Researcher: A phenylalanine on one of the target's helices sits in the middle of the site. The target is a de novo designed NTF2-fold protein, with the sequence GSHMTQEEVRKIMEKLKKAFKQGNPEQIVSLLSPDVRVKVGNQEFSGSEEAEKMWRKLMKFVDRVEVRRVKVDENRVEIEVEFEVNGQRYSMEFHFEVENGKVRRVEIRISPTMKKLMKQILNYG

The starting binder is a helical miniprotein: MSLDELADKLLEKVIEDLKEAAEEAIEKKREEGAGEEAVEEVKRKLPEMIQKAKNWAGFIKAKKLSKEQARQILKNTRNSLIRVLQ

Predicted structure:
């Protein structure tokens, strides 16, 4: 039914992990369902087009990504990353919910010190 | 000198430094006997790092930051991006 096998979830987890390590927005965007919902702090993005624009805008300013930890729990993939932005390092947690081979929901948890910068980047342009 | 002119001047120097750092990284990898894959990775990263520096210069101009902020941001960016090429 609606449950993915553990093998299917781990396959998506490996694709996400690789996408973060390579810093390629295309690889993450390709995994998003058309109706994905993304939450970053108090901001929400609905649909794959809005999510893609948000992600590409963020990645324009990320110098380096280091994957710190990955955890799979049923249909959820948790990836802890450290982003380097303008020479400063920020810890971020990505919580992905996967369904039917695609990511349907993303919650991005950011530190208070990054919240102001993230808002400036996402509202740039 | 305007903020925009300063940001562009600083960006030109960052790009020059990134190109020099990439050349040095390639030479070092060849001296160490690293495979062609390692050299190609540096070559692939350089235009990406240059584009990131350009994005920061655009951010500085669009947000109309101070000249002091422009100098600090592009200095930090230069140092961070050079580390990525190494």

How do they meet?

Modeller: All the structures and effects on binding here are computed predictions, not measurements. That phenylalanine is the target's Phe61, surrounded by Asn55, Trp56 and Phe59 from the binder's second helix. The binder's third helix lies along the target's Asp63, Glu84 and Asn86.

Researcher: The first round is V14M+A34K+K63F. The binder's Val14 and Ala34 have no steady contact, and its Lys63 grazes the target's Gln120, Asn123 and Tyr124. What would you expect this to do to binding, if anything?

Modeller: Probably nothing, so the parent sequence, the best so far, stays. Phe63 packs on Gln120 and Tyr124, but hydrogen bonds to the target's Met59 and Asn86 disappear, perhaps cancelling the gain.

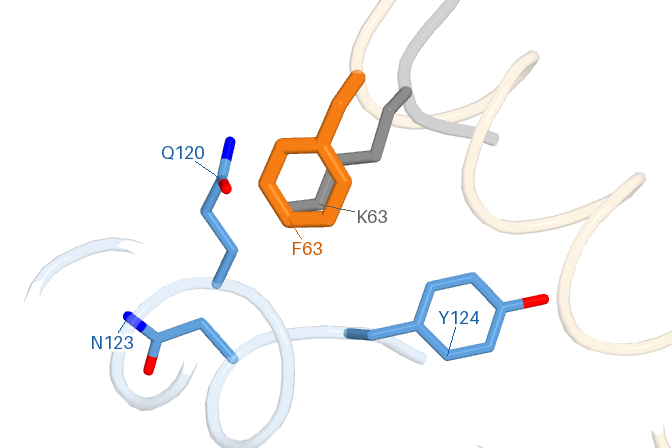
K63F by the target's Gln120, Asn123 and Tyr124, with the old side chain gray, the new one orange and target residues blue. In every panel, a dashed line is a polar contact in that particular model; the discussion ignores those that don't recur across predictions.

Researcher: Next is F59Y+S80D. The binder's Phe59 packs on the target's Phe61, Gln120 and Tyr124, and Ser80 hydrogen-bonds to its Asp63 and Glu84. True or false: predicted binding falls below the parent's.

Modeller: True, far below, with no reliable placement of the binder. Asp80 would face two acids and likely be repelled, though the tyrosine hydroxyl could also be at fault.

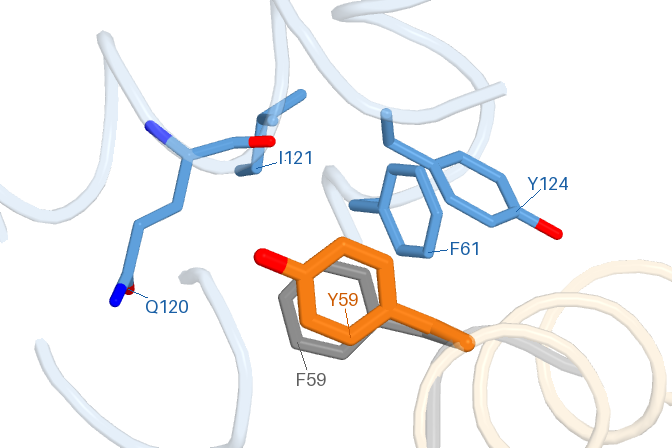
F59Y laid onto the parent's pose, near the target's Phe61, Gln120, Ile121 and Tyr124.

Researcher: In the third helix, Asn76 rests against the target's Asn86. Following N76S, how does the binder compare?

Modeller: It is predicted to bind worse. Ser76 still touches Asn86, but the binder's Ile73 loses its backbone hydrogen bond to that residue. The longer amide may help hold the target's loop in position.

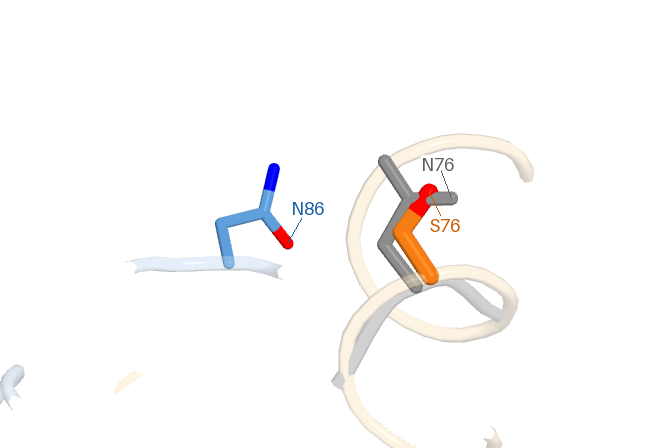
N76S beside the target's Asn86.

Researcher: Take I73A+S80D+L81F. Ile73 packs and bonds with the target's Asn86, Ser80 bonds to the two acids, and Leu81 lies on the target's Asp63. True or false: modelled binding changes very little.

Modeller: False; it deteriorates sharply, and no dependable pose emerges. Both variants with Asp80 fare this way, which fits charge repulsion, although that change is never tested alone.

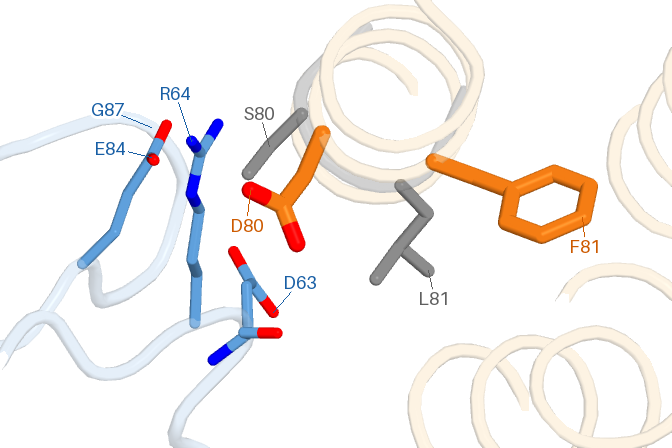
S80D and L81F laid onto the parent's pose, near the target's Asp63, Arg64, Glu84 and Gly87.

Researcher: The binder's Val84 only brushes the target's Asp63 and Arg64. What should V84I do to binding?

Modeller: Probably strengthen it, and this becomes the parent. Ile84 packs on both residues, so its extra carbon seems to close a gap. The binder's Lys52 also settles against Asp63, while Ile73 loses its packing on Asn86 and Arg83 nears the like-charged Arg89 of the target.

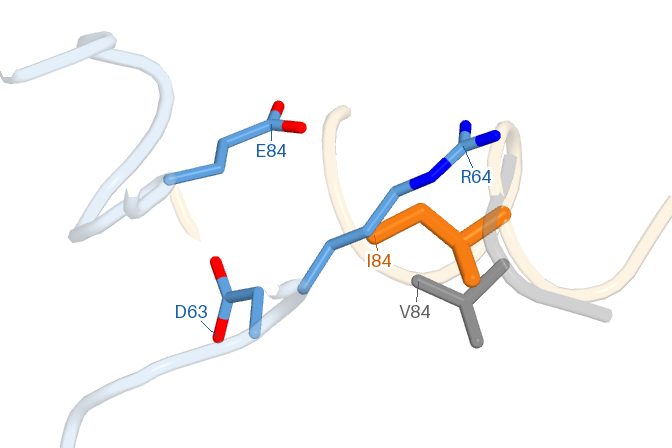
V84I by the target's Asp63, Arg64 and Glu84.

Researcher: Now W56G+K63M. Trp56 covers the target's Phe61, Val85 and Asn86, and the binder's Lys63 now packs on Gln120 and Tyr124. True or false: this is predicted to bind less well than the parent.

Modeller: True, much less well, with no trustworthy pose. Glycine removes a broad aromatic surface and can loosen a helix, making it the likelier cause, though Met63 cannot be excluded.

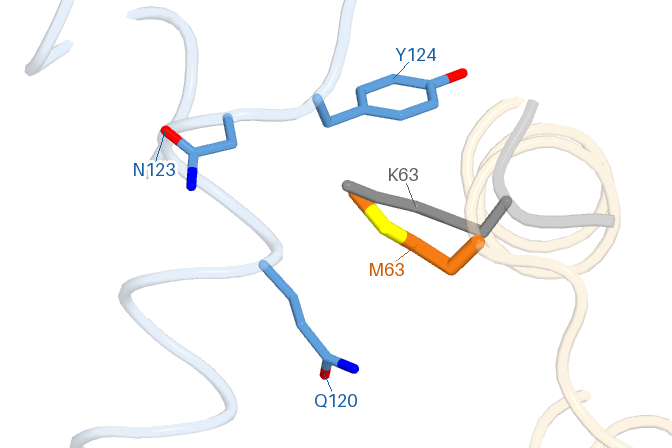
K63M near the target's Gln120, Asn123 and Tyr124.

Researcher: Lys9, in the binder's first helix, has no lasting contact with the target. Where does K9E leave it?

Modeller: Predicted binding is comparable, and the parent stays. Glu9 makes no steady contact either, so the charge reversal is probably too remote to matter.

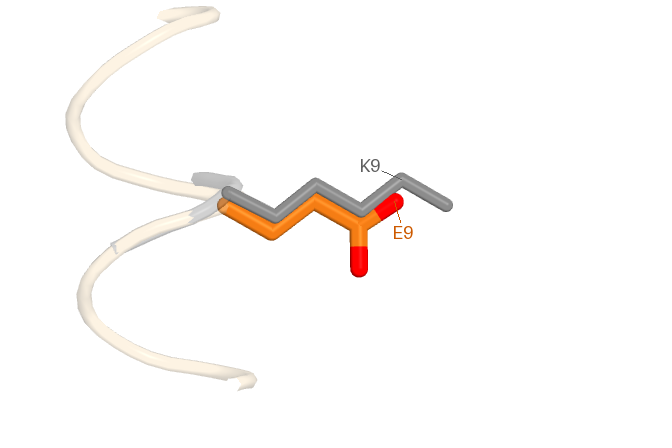
K9E, with no target residue close enough to draw.

Researcher: The binder's Lys54 is in the second helix, also without steady contact. True or false: K54R changes modelled binding very little.

Modeller: True, and it is not kept. Arg54 retains the charge and likewise finds no partner on the target.

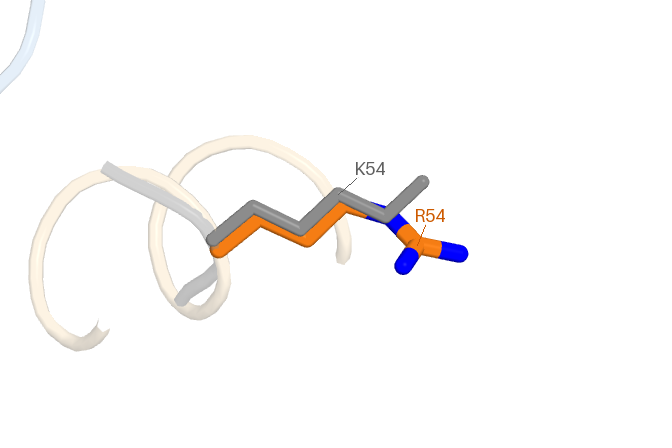
K54R, with no target residue within drawing distance.

Researcher: Consider K52I+G58L+N76S. Lys52 bonds to the target's backbone at Met59 and Val62 and packs on Val62 and Asp63. Gly58 skims Tyr124, and Asn76 now hydrogen-bonds to Asn86. What do you expect for binding?

Modeller: Probably much weaker; the binder has no convincing placement. Isoleucine's side chain cannot donate lysine's hydrogen bonds, and Ser76 is already unfavorable alone. Leu58's share is unknown.

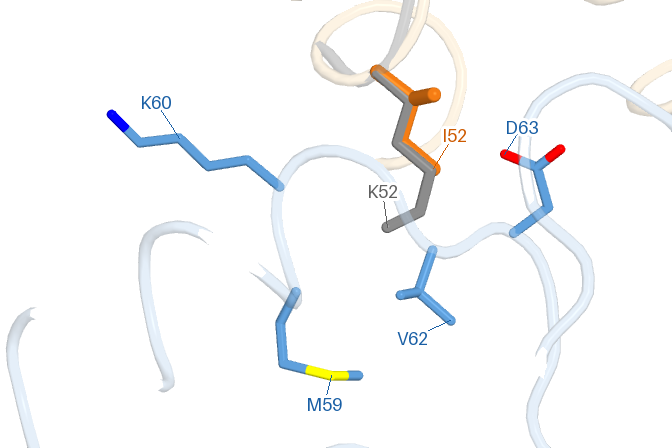
K52I laid onto the parent's pose, by the target's Met59, Lys60, Val62 and Asp63.

Researcher: Then K29R+I73V+T77S. Lys29 has no steady contact, while Ile73's backbone and Thr77 both hydrogen-bond to the target's Asn86. True or false: predicted binding no longer matches up to the parent's.

Modeller: False; it is predicted to bind better, and all three changes carry forward. Val73 keeps the backbone bond, Ser77 hardly reaches Asn86, and Arg29 stays out of the interface. These contacts do not explain the gain.

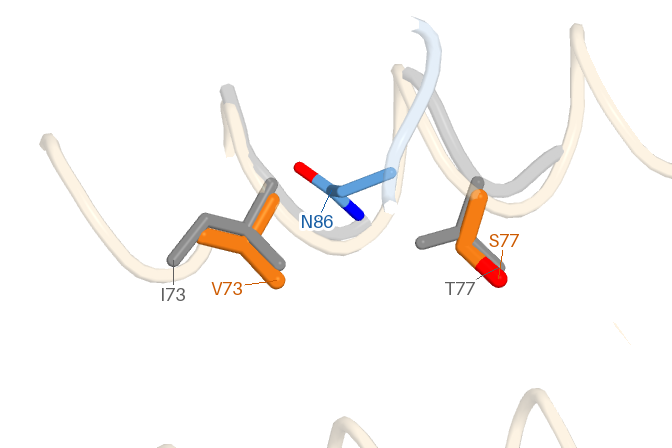
I73V and T77S around the target's Asn86.

Researcher: Asn55 bonds to the backbone of the target's Lys60 and packs on Lys60 and Phe61. Trp56 covers Phe61, Val85 and Asn86, and Val73 has its backbone bond. Following N55I+W56S+V73L, how does the binder compare?

Modeller: It is predicted to bind far worse, in a different pose. Ile55 meets the target's Phe61, Val85, Leu117 and Ile121, Ser56 bonds to Asn86, and Leu73 lies on Gln88. Losing both the amide and the indole plausibly removes what fixes the original orientation.

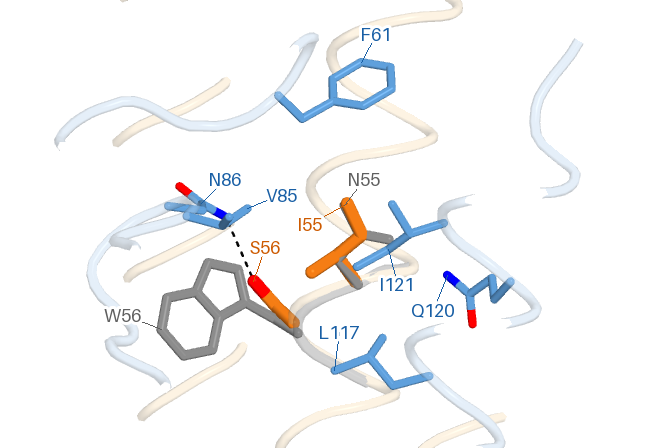
N55I and W56S, with the old binder laid onto the new pose, among the target's Phe61, Val85, Asn86, Leu117, Gln120 and Ile121.

Researcher: Next, G58D+K63V. The binder's Gly58 skims the target's Tyr124, and its Lys63 packs on Gln120. True or false: computed binding changes very little.

Modeller: False; it improves, giving a new parent. Yet Asp58 has no steady contact, Val63 only grazes Gln120 and Tyr124, and Lys52 and Leu81 lose some packing on the target. Replacing glycine might steady the helix, but the contacts offer no explanation.

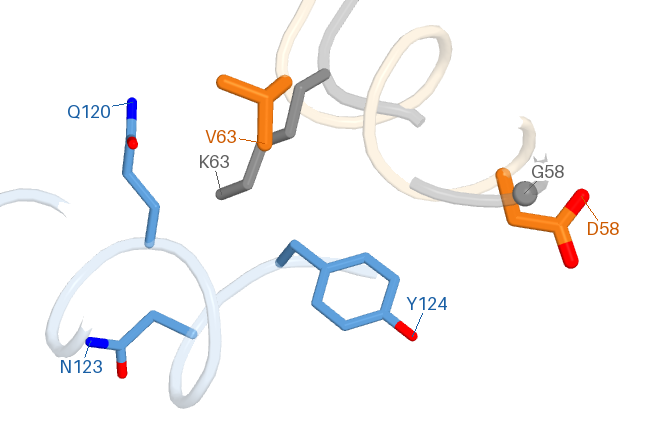
K63V and G58D near the target's Gln120, Asn123 and Tyr124.

Researcher: With the binder's Val63 grazing that pair and Ile84 packed on the target's Asp63 and Arg64, what would V63I+I84Q do to binding?

Modeller: Probably weaken it. Ile63 packs on Gln120 and Tyr124, but Gln84 scarcely touches Asp63 and leaves Arg64. Given the earlier gain from V84I, losing that nonpolar packing is the likelier cause.

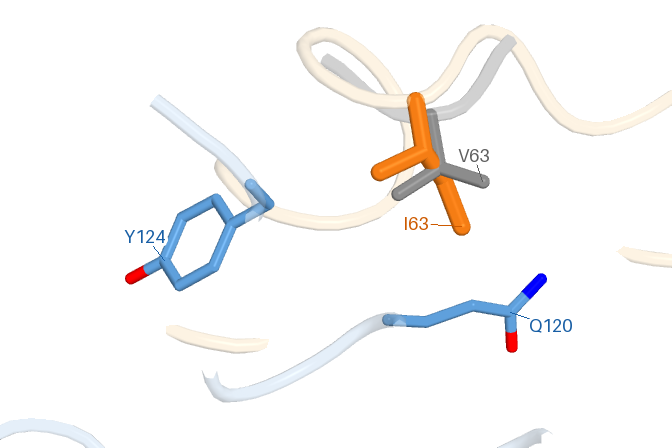
V63I by the target's Gln120 and Tyr124.

Researcher: Now N55F+V73F. Asn55 sits on the target's Lys60 and Phe61, bonded to the Lys60 backbone, and Val73's backbone bonds to Asn86. True or false: this is predicted to bind less well.

Modeller: True, by a wide margin. Phe73 keeps its bond and adds packing. Phe55 packs but has no amide to bond with, and the binder's Lys52 abandons Met59 and Val62 for the Lys60 backbone and a salt bridge with Asp63. That disturbed network may be the cost.

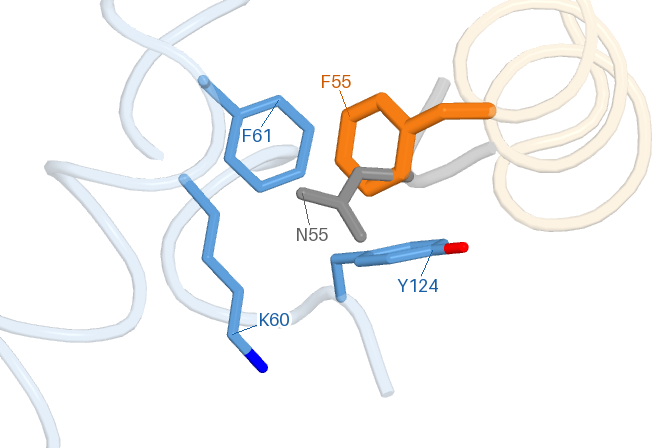
N55F near the target's Lys60, Phe61 and Tyr124.

Researcher: Lys52 bonds to the target's Met59 and Val62, Asn55 to its Lys60, and Leu81 just reaches its Asp63. After K52Q+N55A+L81Y, how does the binder compare?

Modeller: Predicted binding is far worse. Gln52 bonds to the Lys60 backbone instead, and Ala55 hardly touches Lys60 or Phe61. Tyr81 packs on Asp63, while the binder's Ser80 and Ile84 lose their hold there and Arg83 loses its salt bridge to Glu84. The few contacts gained elsewhere apparently cannot compensate.

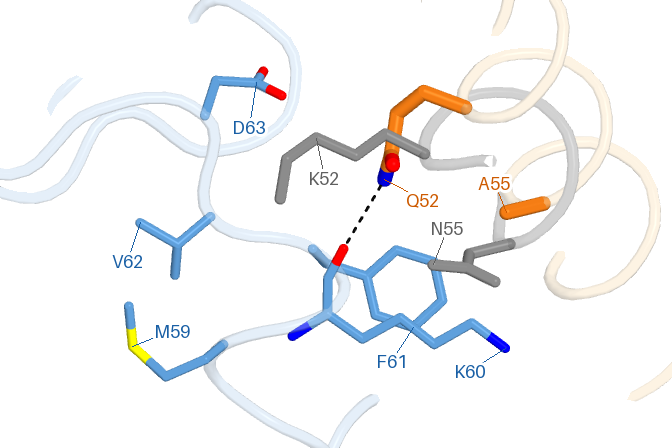
K52Q and N55A along the target's Met59, Lys60, Phe61, Val62 and Asp63.

Researcher: Take R44E+Q72E+V73M. The binder's Arg44 and Gln72 have no steady contact, and Val73's backbone bonds to the target's Asn86. True or false: modelled binding changes very little.

Modeller: True, so the parent stays. Neither glutamate engages the target. Met73 keeps the bond and adds packing on Asn86, suggesting that the backbone matters more here than the side chain.

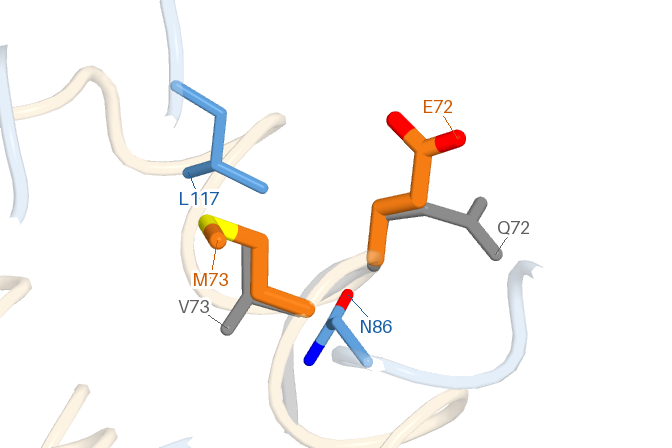
V73M and Q72E near the target's Asn86 and Leu117.

Researcher: Which design comes out best overall?

Modeller: The one with K29R+G58D+K63V+I73V+T77S+V84I, predicted to bind far better than the start, with a confidently modelled interface: MSLDELADKLLEKVIEDLKEAAEEAIEKRREEGAGEEAVEEVKRKLPEMIQKAKNWADFIKAVKLSKEQARQVLKNSRNSLIRILQ

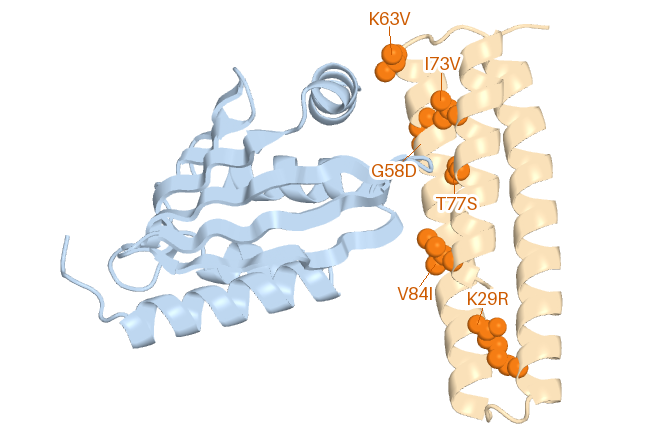
The final complex, with the target pale blue, the binder pale orange and side chains that differ from the start as orange spheres.

Researcher: What does this target want from a binder?

Modeller: The predictions favor aromatic cover for the target's Phe61 from the binder's Trp56 and Phe59, with Phe59 and Ala62 against Tyr124. Beside them, they favor hydrogen-bond donors, Lys52 and Asn55, for the target's backbone at Met59, Lys60 and Val62.

On the binder's third helix, they favor Asn76 and the backbone of residue 73 meeting the target's Asn86, a small neutral Ser80 between Asp63 and Glu84, Arg83 paired with Glu84, and nonpolar Ile84 on Asp63 and Arg64. The binder's positions 63 and 73 look more tolerant.

They argue against shortening Asn76 and, on the evidence of combined changes only, against an acid at 80, a small residue at 56, glutamine at 84, or replacing Lys52 or Asn55.